# Nanobody variants against an anti-sigma factor antagonist

The target was an anti-sigma factor antagonist from the Terrabacteria group. Its site was a mostly helical surface, with a hydrophobic centre bordered by serines, lysines and arginines.

Target sequence: MEITVNPVGEQAAVVQLRGRLDLLVANDVKQRLVKAVNEGFRLLVIDMSEVSFVDSSGLGALIGGLKAARLAGGDLRLAQPGAQALAMLELTTLNRVLRPFPNVTEALQASL

Starting nanobody (VHH): QVQLVETGGGLVQPGGSLRLSCTASGFTVDDYLDNWVRQAPGKGLEWLSGIFNDGGLFYYVDSVKGRFTISRDNAKNTLYLQMNSLQPDDTAVYFCARLTIDDSYGGQFELYWGQGTQVTVSS

Co-folded model of the target and the binder:
């Protein structure tokens, strides 16, 4: 799992994830998301275009990051989830909690 | 045996108010996001609002913003939805839903549902 955080303006960041978002990396991903919020990036857009697989631990890490962002007055959103990730969100009904967007631009511009 | 029990539904006239309650019991995980969700007749689920266990607001959907208020009383283990300015299209079964978050290994989750309470807005 490779994680890249790209600031967008003063209070937002695009977090690019590459690889498998699973139990082995879930804690590291959560910690990096929380760190980004603590650095002042209250809106996080998770670019999932290069995520090949997600399991329940990976979704849990994203929910943990969402909680941190919301407590700071911001949000966490998903962009470009692959078919497997989107199916996981729909099967678990988490697509209402972890909102998926077709691209990073729409995720950045969406309202709550 | 985890349980969520909704109460407070009923018949109300347009423009009226109701307060829904959801009492939780049997949960051992203390990190969670509580939600109100409704299902109107013949429609899918509409997620209305959510609140974290520490009282932090998650969201309101636009259709209820300014009219509905989510809150909780942790001493009573109870989630509330105050609904004001009710209209006929607010008629639905209202459910509480709890997403538990276990922080072990970066997090795991489980979603629990109550049985629902009927709200009918009609003159």

All structures and changes in binding described here were computed, and none was measured experimentally. Residues are numbered sequentially along each chain, without an antibody numbering scheme.

In the starting model, the nanobody's CDR3 lay across target Leu59, Ile63 and Leu94, while CDR2 met target Lys67 and Arg70. Each candidate was made from the working design, meaning the best so far, and compared with it.

## 1. F109K

Binder Phe109, in CDR3, rested against target Ser56, Leu59, Ile63, Thr92 and Leu94. With lysine there, the candidate was predicted to bind more weakly and was set aside. No reliable pose emerged, but burying a charge in this largely nonpolar patch was probably costly.

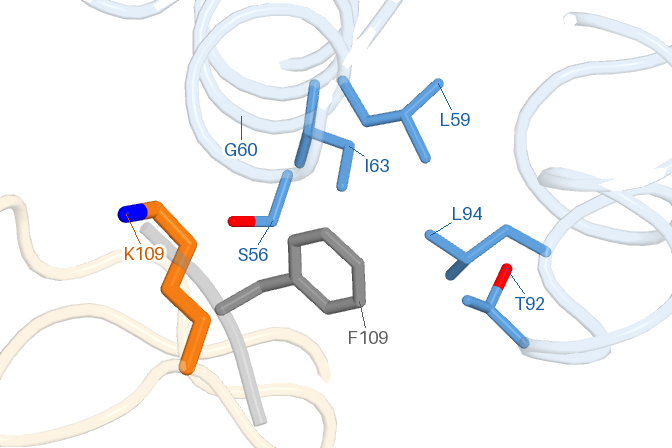
F109K laid onto the earlier design's pose, with the old side chain in gray, the new one in orange and target residues, including Leu59, Ile63 and Leu94, in blue. Dashes in these pictures mark polar contacts in a single prediction; the description keeps to bonds found in a majority of the models.

## 2. F109Y

This substitution added a hydroxyl to the same ring, beside target Leu59, Ile63 and Leu94. The modelled interface deteriorated, and the start remained the working design. Tyrosine's contacts were uncertain, though it may have been too bulky or polar for the space.

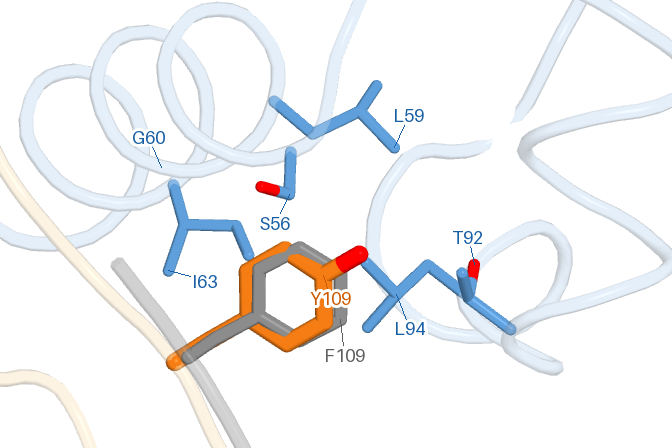
F109Y beside target Ser56, Leu59, Ile63 and Leu94.

## 3. F109V

Valine, small and branched at its beta carbon, replaced the ring lying between target Ser56 and Leu94. The candidate was predicted to bind far more tightly and became the working design.

Val109 packed against target Ser56 and Leu59 and formed a backbone-to-backbone hydrogen bond with Ser56. CDR2 contacts also shifted: binder Phe52 traded target Arg70 for Ile63, binder Leu57 and Tyr59 gained target Arg70 and Val97 respectively, and binder Asn53 lost its hydrogen bond to target Lys67. A compact side chain probably let CDR3 sit closer and the nanobody settle differently.

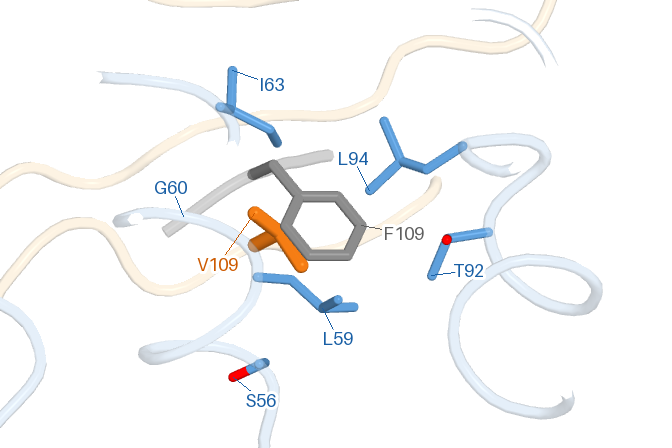
F109V with target Ser56, Leu59, Ile63 and Thr92.

## 4. Y105R

Binder Tyr105, in CDR3, made a backbone hydrogen bond to target Ser57. With arginine, the modelled interface improved, and the substitution was carried forward. Arg105 only grazed target Leu23 and Ser57, while the hydrogen bond between binder Val109 and target Ser56 no longer joined two backbones. These contacts did not explain the gain.

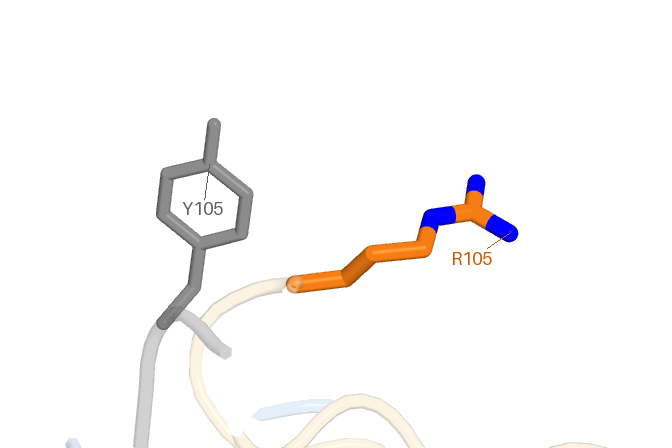
Y105R, with the old binder laid onto the new pose and no target residue near enough to draw.

## 5. Q108N

Binder Gln108, in CDR3, lightly touched target Ser56 and Ser57. Shortening it to asparagine left predicted binding about the same, so glutamine stayed. Asn108 hydrogen-bonded to target Ser56, a bond that may have been worth little more than one to water.

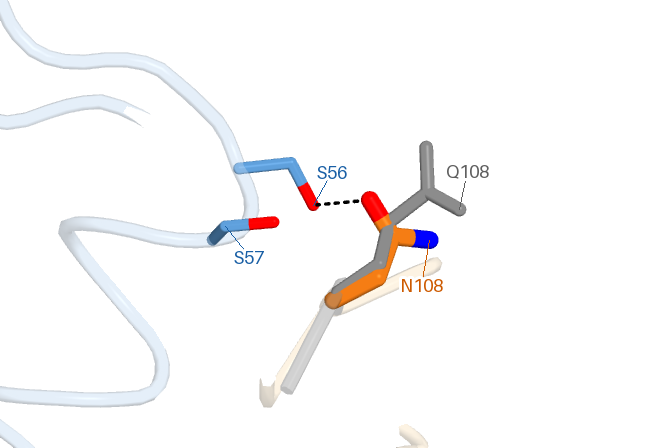
Q108N next to target Ser56 and Ser57.

## 6. F52V

In CDR2, binder Phe52 lay against target Ile63, Lys67 and Val97. The valine candidate was predicted to bind far more weakly and was dropped. It could not be placed with confidence, but valine was probably too short to span the surface the ring had covered.

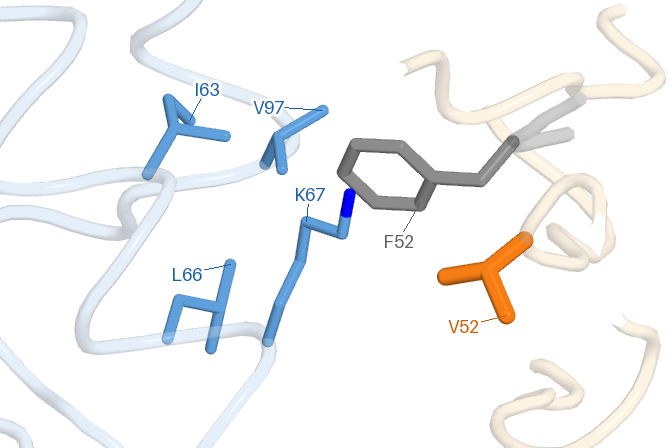
F52V among target Ile63, Leu66, Lys67 and Val97.

## 7. D103Y

Binder Asp103, in CDR3, formed a salt bridge with target Lys30. The modelled interface deteriorated with tyrosine, and aspartate was kept. Tyr103 merely packed against the lysine. Binder Asn53 and Asp54 gained polar contacts with target Lys67, but these apparently did not offset the lost charge pair and some lost packing elsewhere.

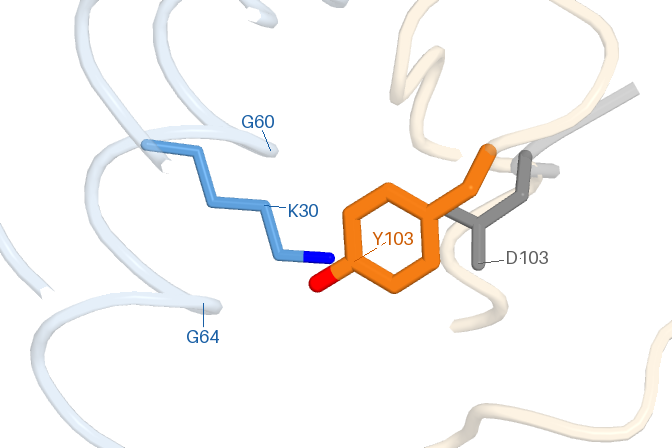
D103Y near target Lys30, Gly60 and Gly64.

## 8. L57I

Binder Leu57, in CDR2, leaned on target Lys67 and Arg70. With its isomer isoleucine, the candidate was predicted to bind more tightly and became the working design. Ile57 kept both contacts and added target Leu71, while binder Phe52 gained target Leu66. Moving the branch point seems to have fitted the side chain better to this helix.

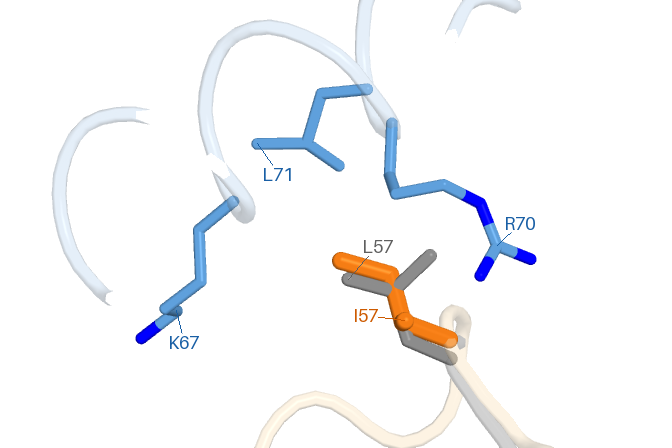
L57I against target Lys67, Arg70 and Leu71.

## 9. G107N

Binder Gly107, in CDR3, skimmed target Ser56, Ser57 and Gly60. On its replacement by asparagine, the modelled interface deteriorated sharply, so glycine stayed. Asn107 hydrogen-bonded to target Asn27 and Lys30 and pressed on Gly60. However, binder Phe52 lost target Leu66, and binder Tyr59 lost target Arg70. Making room for a side chain may have displaced CDR2.

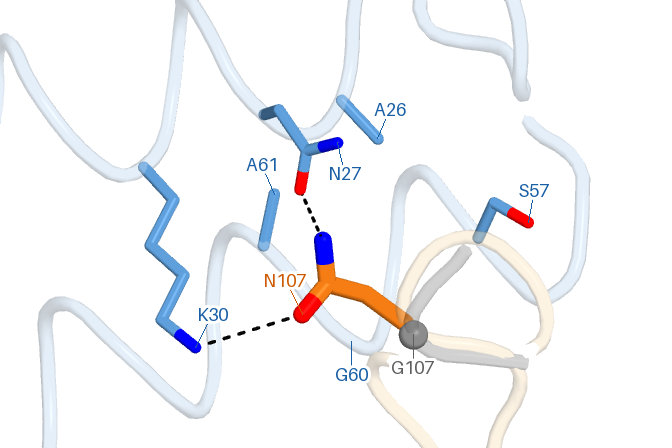
G107N with target Asn27, Lys30, Ser57 and Gly60.

## 10. D103E

Glutamate lengthened the acidic binder side chain that paired with target Lys30. Predicted binding was essentially unchanged, and Asp103 was retained. Glu103 made the same salt bridge. Taken with D103Y, this suggested that charge mattered more than length here.

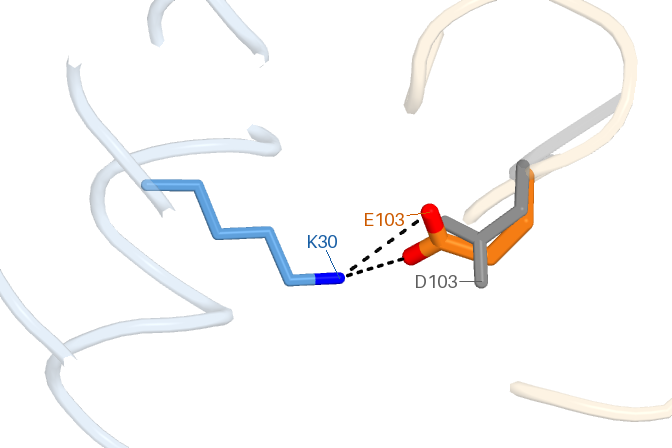
D103E facing target Lys30.

## 11. N35H

Binder Asn35, in CDR1, made only marginal contact with target Thr93. The histidine candidate was predicted to bind much more weakly and was not kept. His35 just reached target Val97, and binder Trp47 gained target Thr93, but binder Tyr59 lost its hold on target Arg70 and Val97. The larger side chain may have tilted the nanobody.

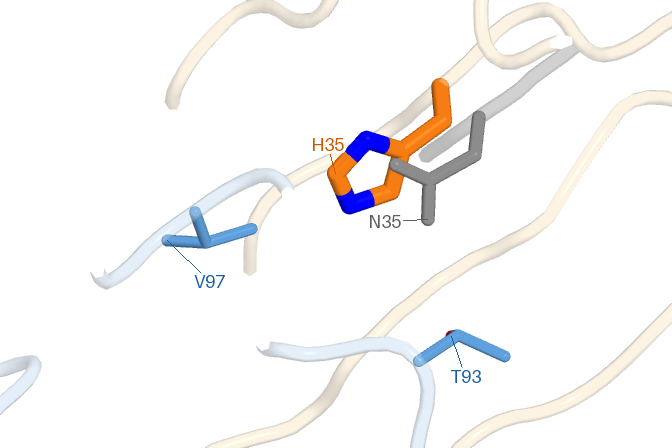
N35H near target Thr93 and Val97.

## 12. I101Y

Binder Ile101, in CDR3, sat against target Ile63. With tyrosine, the modelled interface deteriorated, and isoleucine remained. Tyr101 kept that contact and hydrogen-bonded to target Lys67, while binder Phe52 lost that lysine and binder Leu99 lost target Thr92. The new bond probably came at the expense of more useful packing.

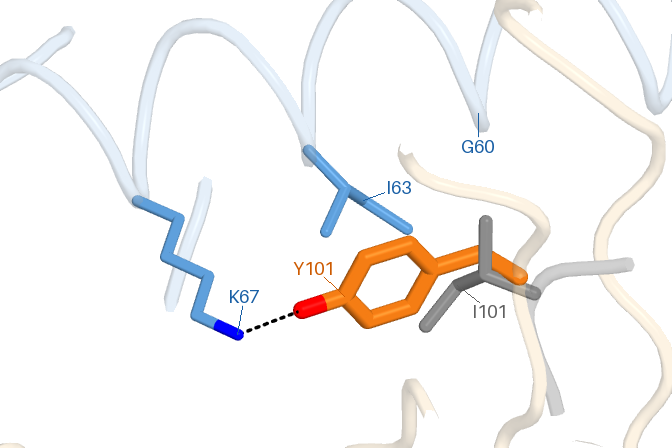
I101Y alongside target Gly60, Ile63 and Lys67.

## 13. I57W

Binder Ile57 touched target Lys67, Arg70 and Leu71. The candidate carrying tryptophan was predicted to bind far more weakly and was discarded. Trp57 kept only the arginine contact, while binder Tyr59 lost that arginine and binder Phe52 lost target Leu66. The indole was probably too large for this spot, despite a new salt bridge between binder Asp54 and target Lys67.

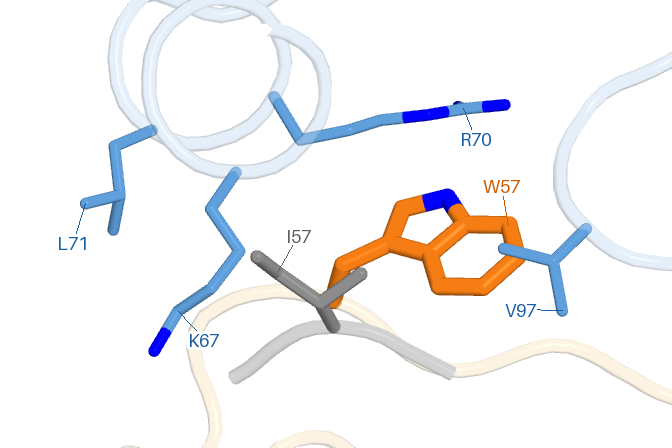
I57W with target Lys67, Arg70, Leu71 and Val97.

## 14. G106S

Binder Gly106, in CDR3, hydrogen-bonded through its backbone to target Ser57. The modelled interface held steady with serine, and the working design kept glycine. Ser106 preserved the bond, so a small side chain appeared to fit without adding anything.

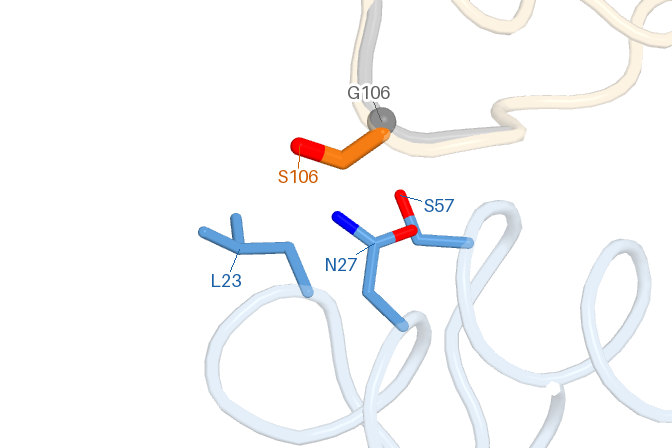
G106S near target Leu23, Asn27 and Ser57.

## 15. V109L

Binder Val109 contacted target Ser56 and Leu59, with a backbone hydrogen bond to the serine. The leucine candidate was predicted to bind more weakly, so valine stayed. Leu109 also reached target Gly60 but lacked the hydrogen bond, and binder Leu99 and Leu111 both lost target Thr92. Its greater reach probably held CDR3 away from the surface.

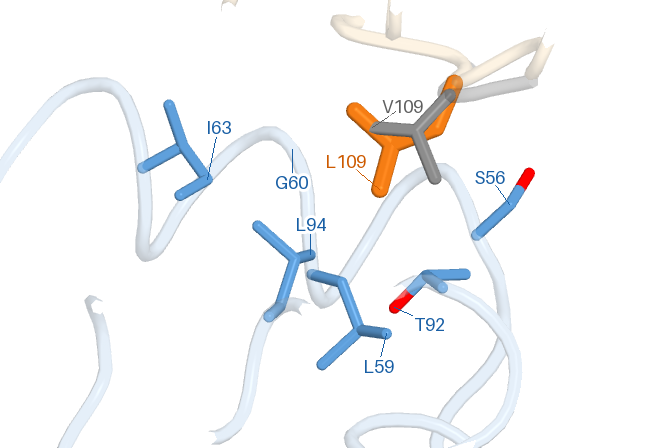
V109L beside target Ser56, Leu59, Gly60 and Thr92.

## 16. F52Y

Binder Phe52 was by now nestled against target Ile63, Leu66 and Lys67. When a hydroxyl was added, the modelled interface deteriorated greatly, and phenylalanine was retained. The pose was too uncertain to assign contacts. Together with F52V, the result suggested a snug, nonpolar space suited to an unmodified phenyl ring.

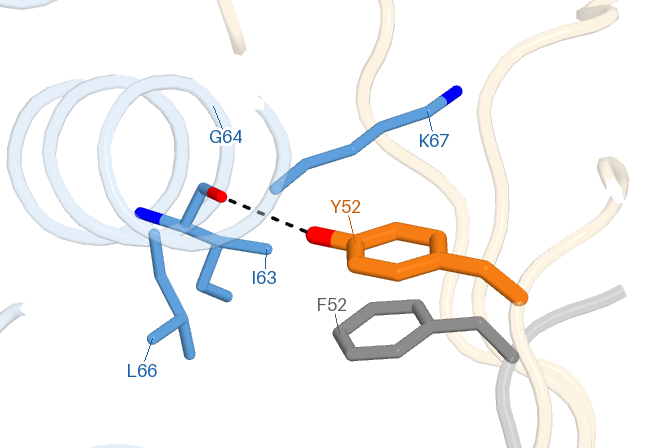
F52Y among target Ile63, Gly64, Leu66 and Lys67.

## 17. L99D

Binder Leu99, in CDR3, packed against target Thr92 and Leu94. With aspartate, the candidate was predicted to bind far more weakly and was set aside. Asp99 formed a salt bridge with target Arg96 in place of that packing, and binder Tyr59 lost target Arg70 and Val97. The charge pair probably could not repay the cost of stripping water from a carboxylate beside a hydrophobic patch.

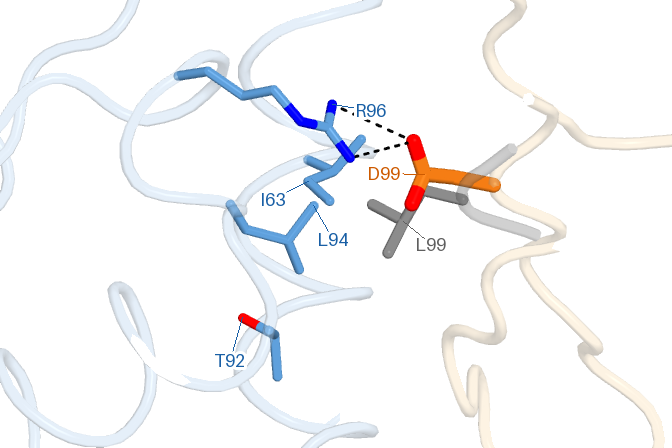
L99D with target Ile63, Thr92, Leu94 and Arg96.

## 18. V109I

Isoleucine added one carbon to binder Val109, which lay on target Ser56 and Leu59. Predicted binding stayed about level, and valine was kept. Ile109 preserved the packing and the backbone hydrogen bond to target Ser56, and also touched target Thr92. The contrast with leucine pointed to a preference for beta branching.

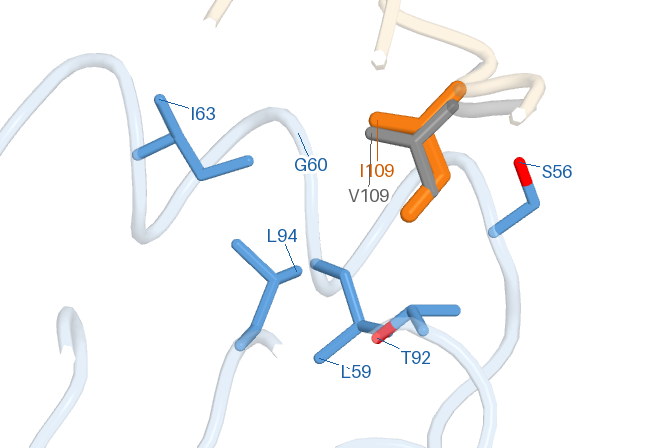
V109I next to target Ser56, Leu59 and Thr92.

## 19. G106L

Leucine replaced binder Gly106, whose backbone bonded to target Ser57. The modelled interface deteriorated markedly, and glycine stayed. Leu106 kept the bond and packed against target Leu23, but binder Tyr59 lost target Arg70 and binder Leu99 lost target Thr92. Unlike serine, leucine was probably bulky enough to shift the binder.

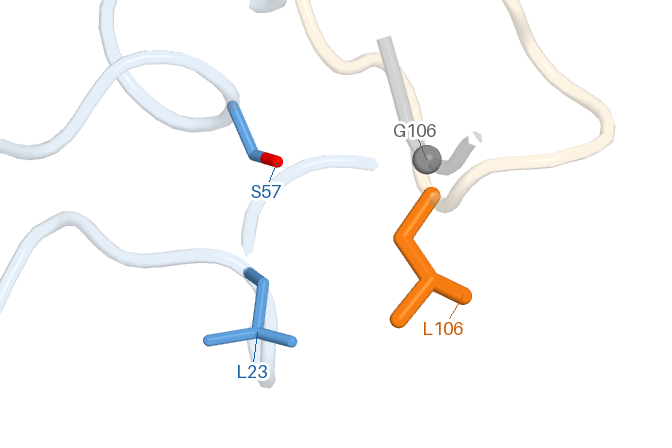
G106L beside target Leu23 and Ser57.

## The final design and what the target wants

The best design was candidate 8, carrying F109V + Y105R + L57I. It was predicted to bind far more tightly than the start, and its interface was modelled with confidence.

Final sequence: QVQLVETGGGLVQPGGSLRLSCTASGFTVDDYLDNWVRQAPGKGLEWLSGIFNDGGIFYYVDSVKGRFTISRDNAKNTLYLQMNSLQPDDTAVYFCARLTIDDSRGGQVELYWGQGTQVTVSS

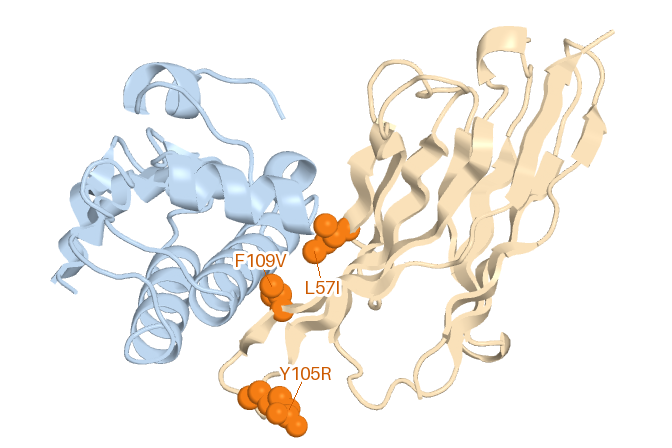
The whole final complex, with the target in pale blue, the binder in pale orange and side chains that differ from the start as orange spheres.

The predictions favored closely fitted hydrophobic side chains at the centre of the site. In CDR2, that meant phenylalanine at binder position 52, against target Ile63, Leu66 and Lys67, and isoleucine at 57, reaching target Leu71. In CDR3, it meant leucine at 99 over target Thr92 and Leu94, isoleucine at 101 on target Ile63, and valine or isoleucine at 109 beside target Ser56 and Leu59.

Around that centre, they favored an acid at binder position 103 for target Lys30, glycine or serine at 106, and glycine at 107. Arginine was preferred to tyrosine at 105 for unclear reasons. Binder Asp31, Leu33 and Trp47 met target Lys67, Val97 and Arg96 respectively, but were never varied. Neither was binder Tyr59, although its contact with target Arg70 vanished in several of the largest predicted setbacks and seemed worth preserving.

The predictions disfavored charge at binder positions 99 and 109, tyrosine at 52, 101, 103 and 109, and bulky replacements at 35, 57, 106 and 107. A new hydrogen bond or salt bridge generally did not improve the modelled interface when it came at the cost of existing packing.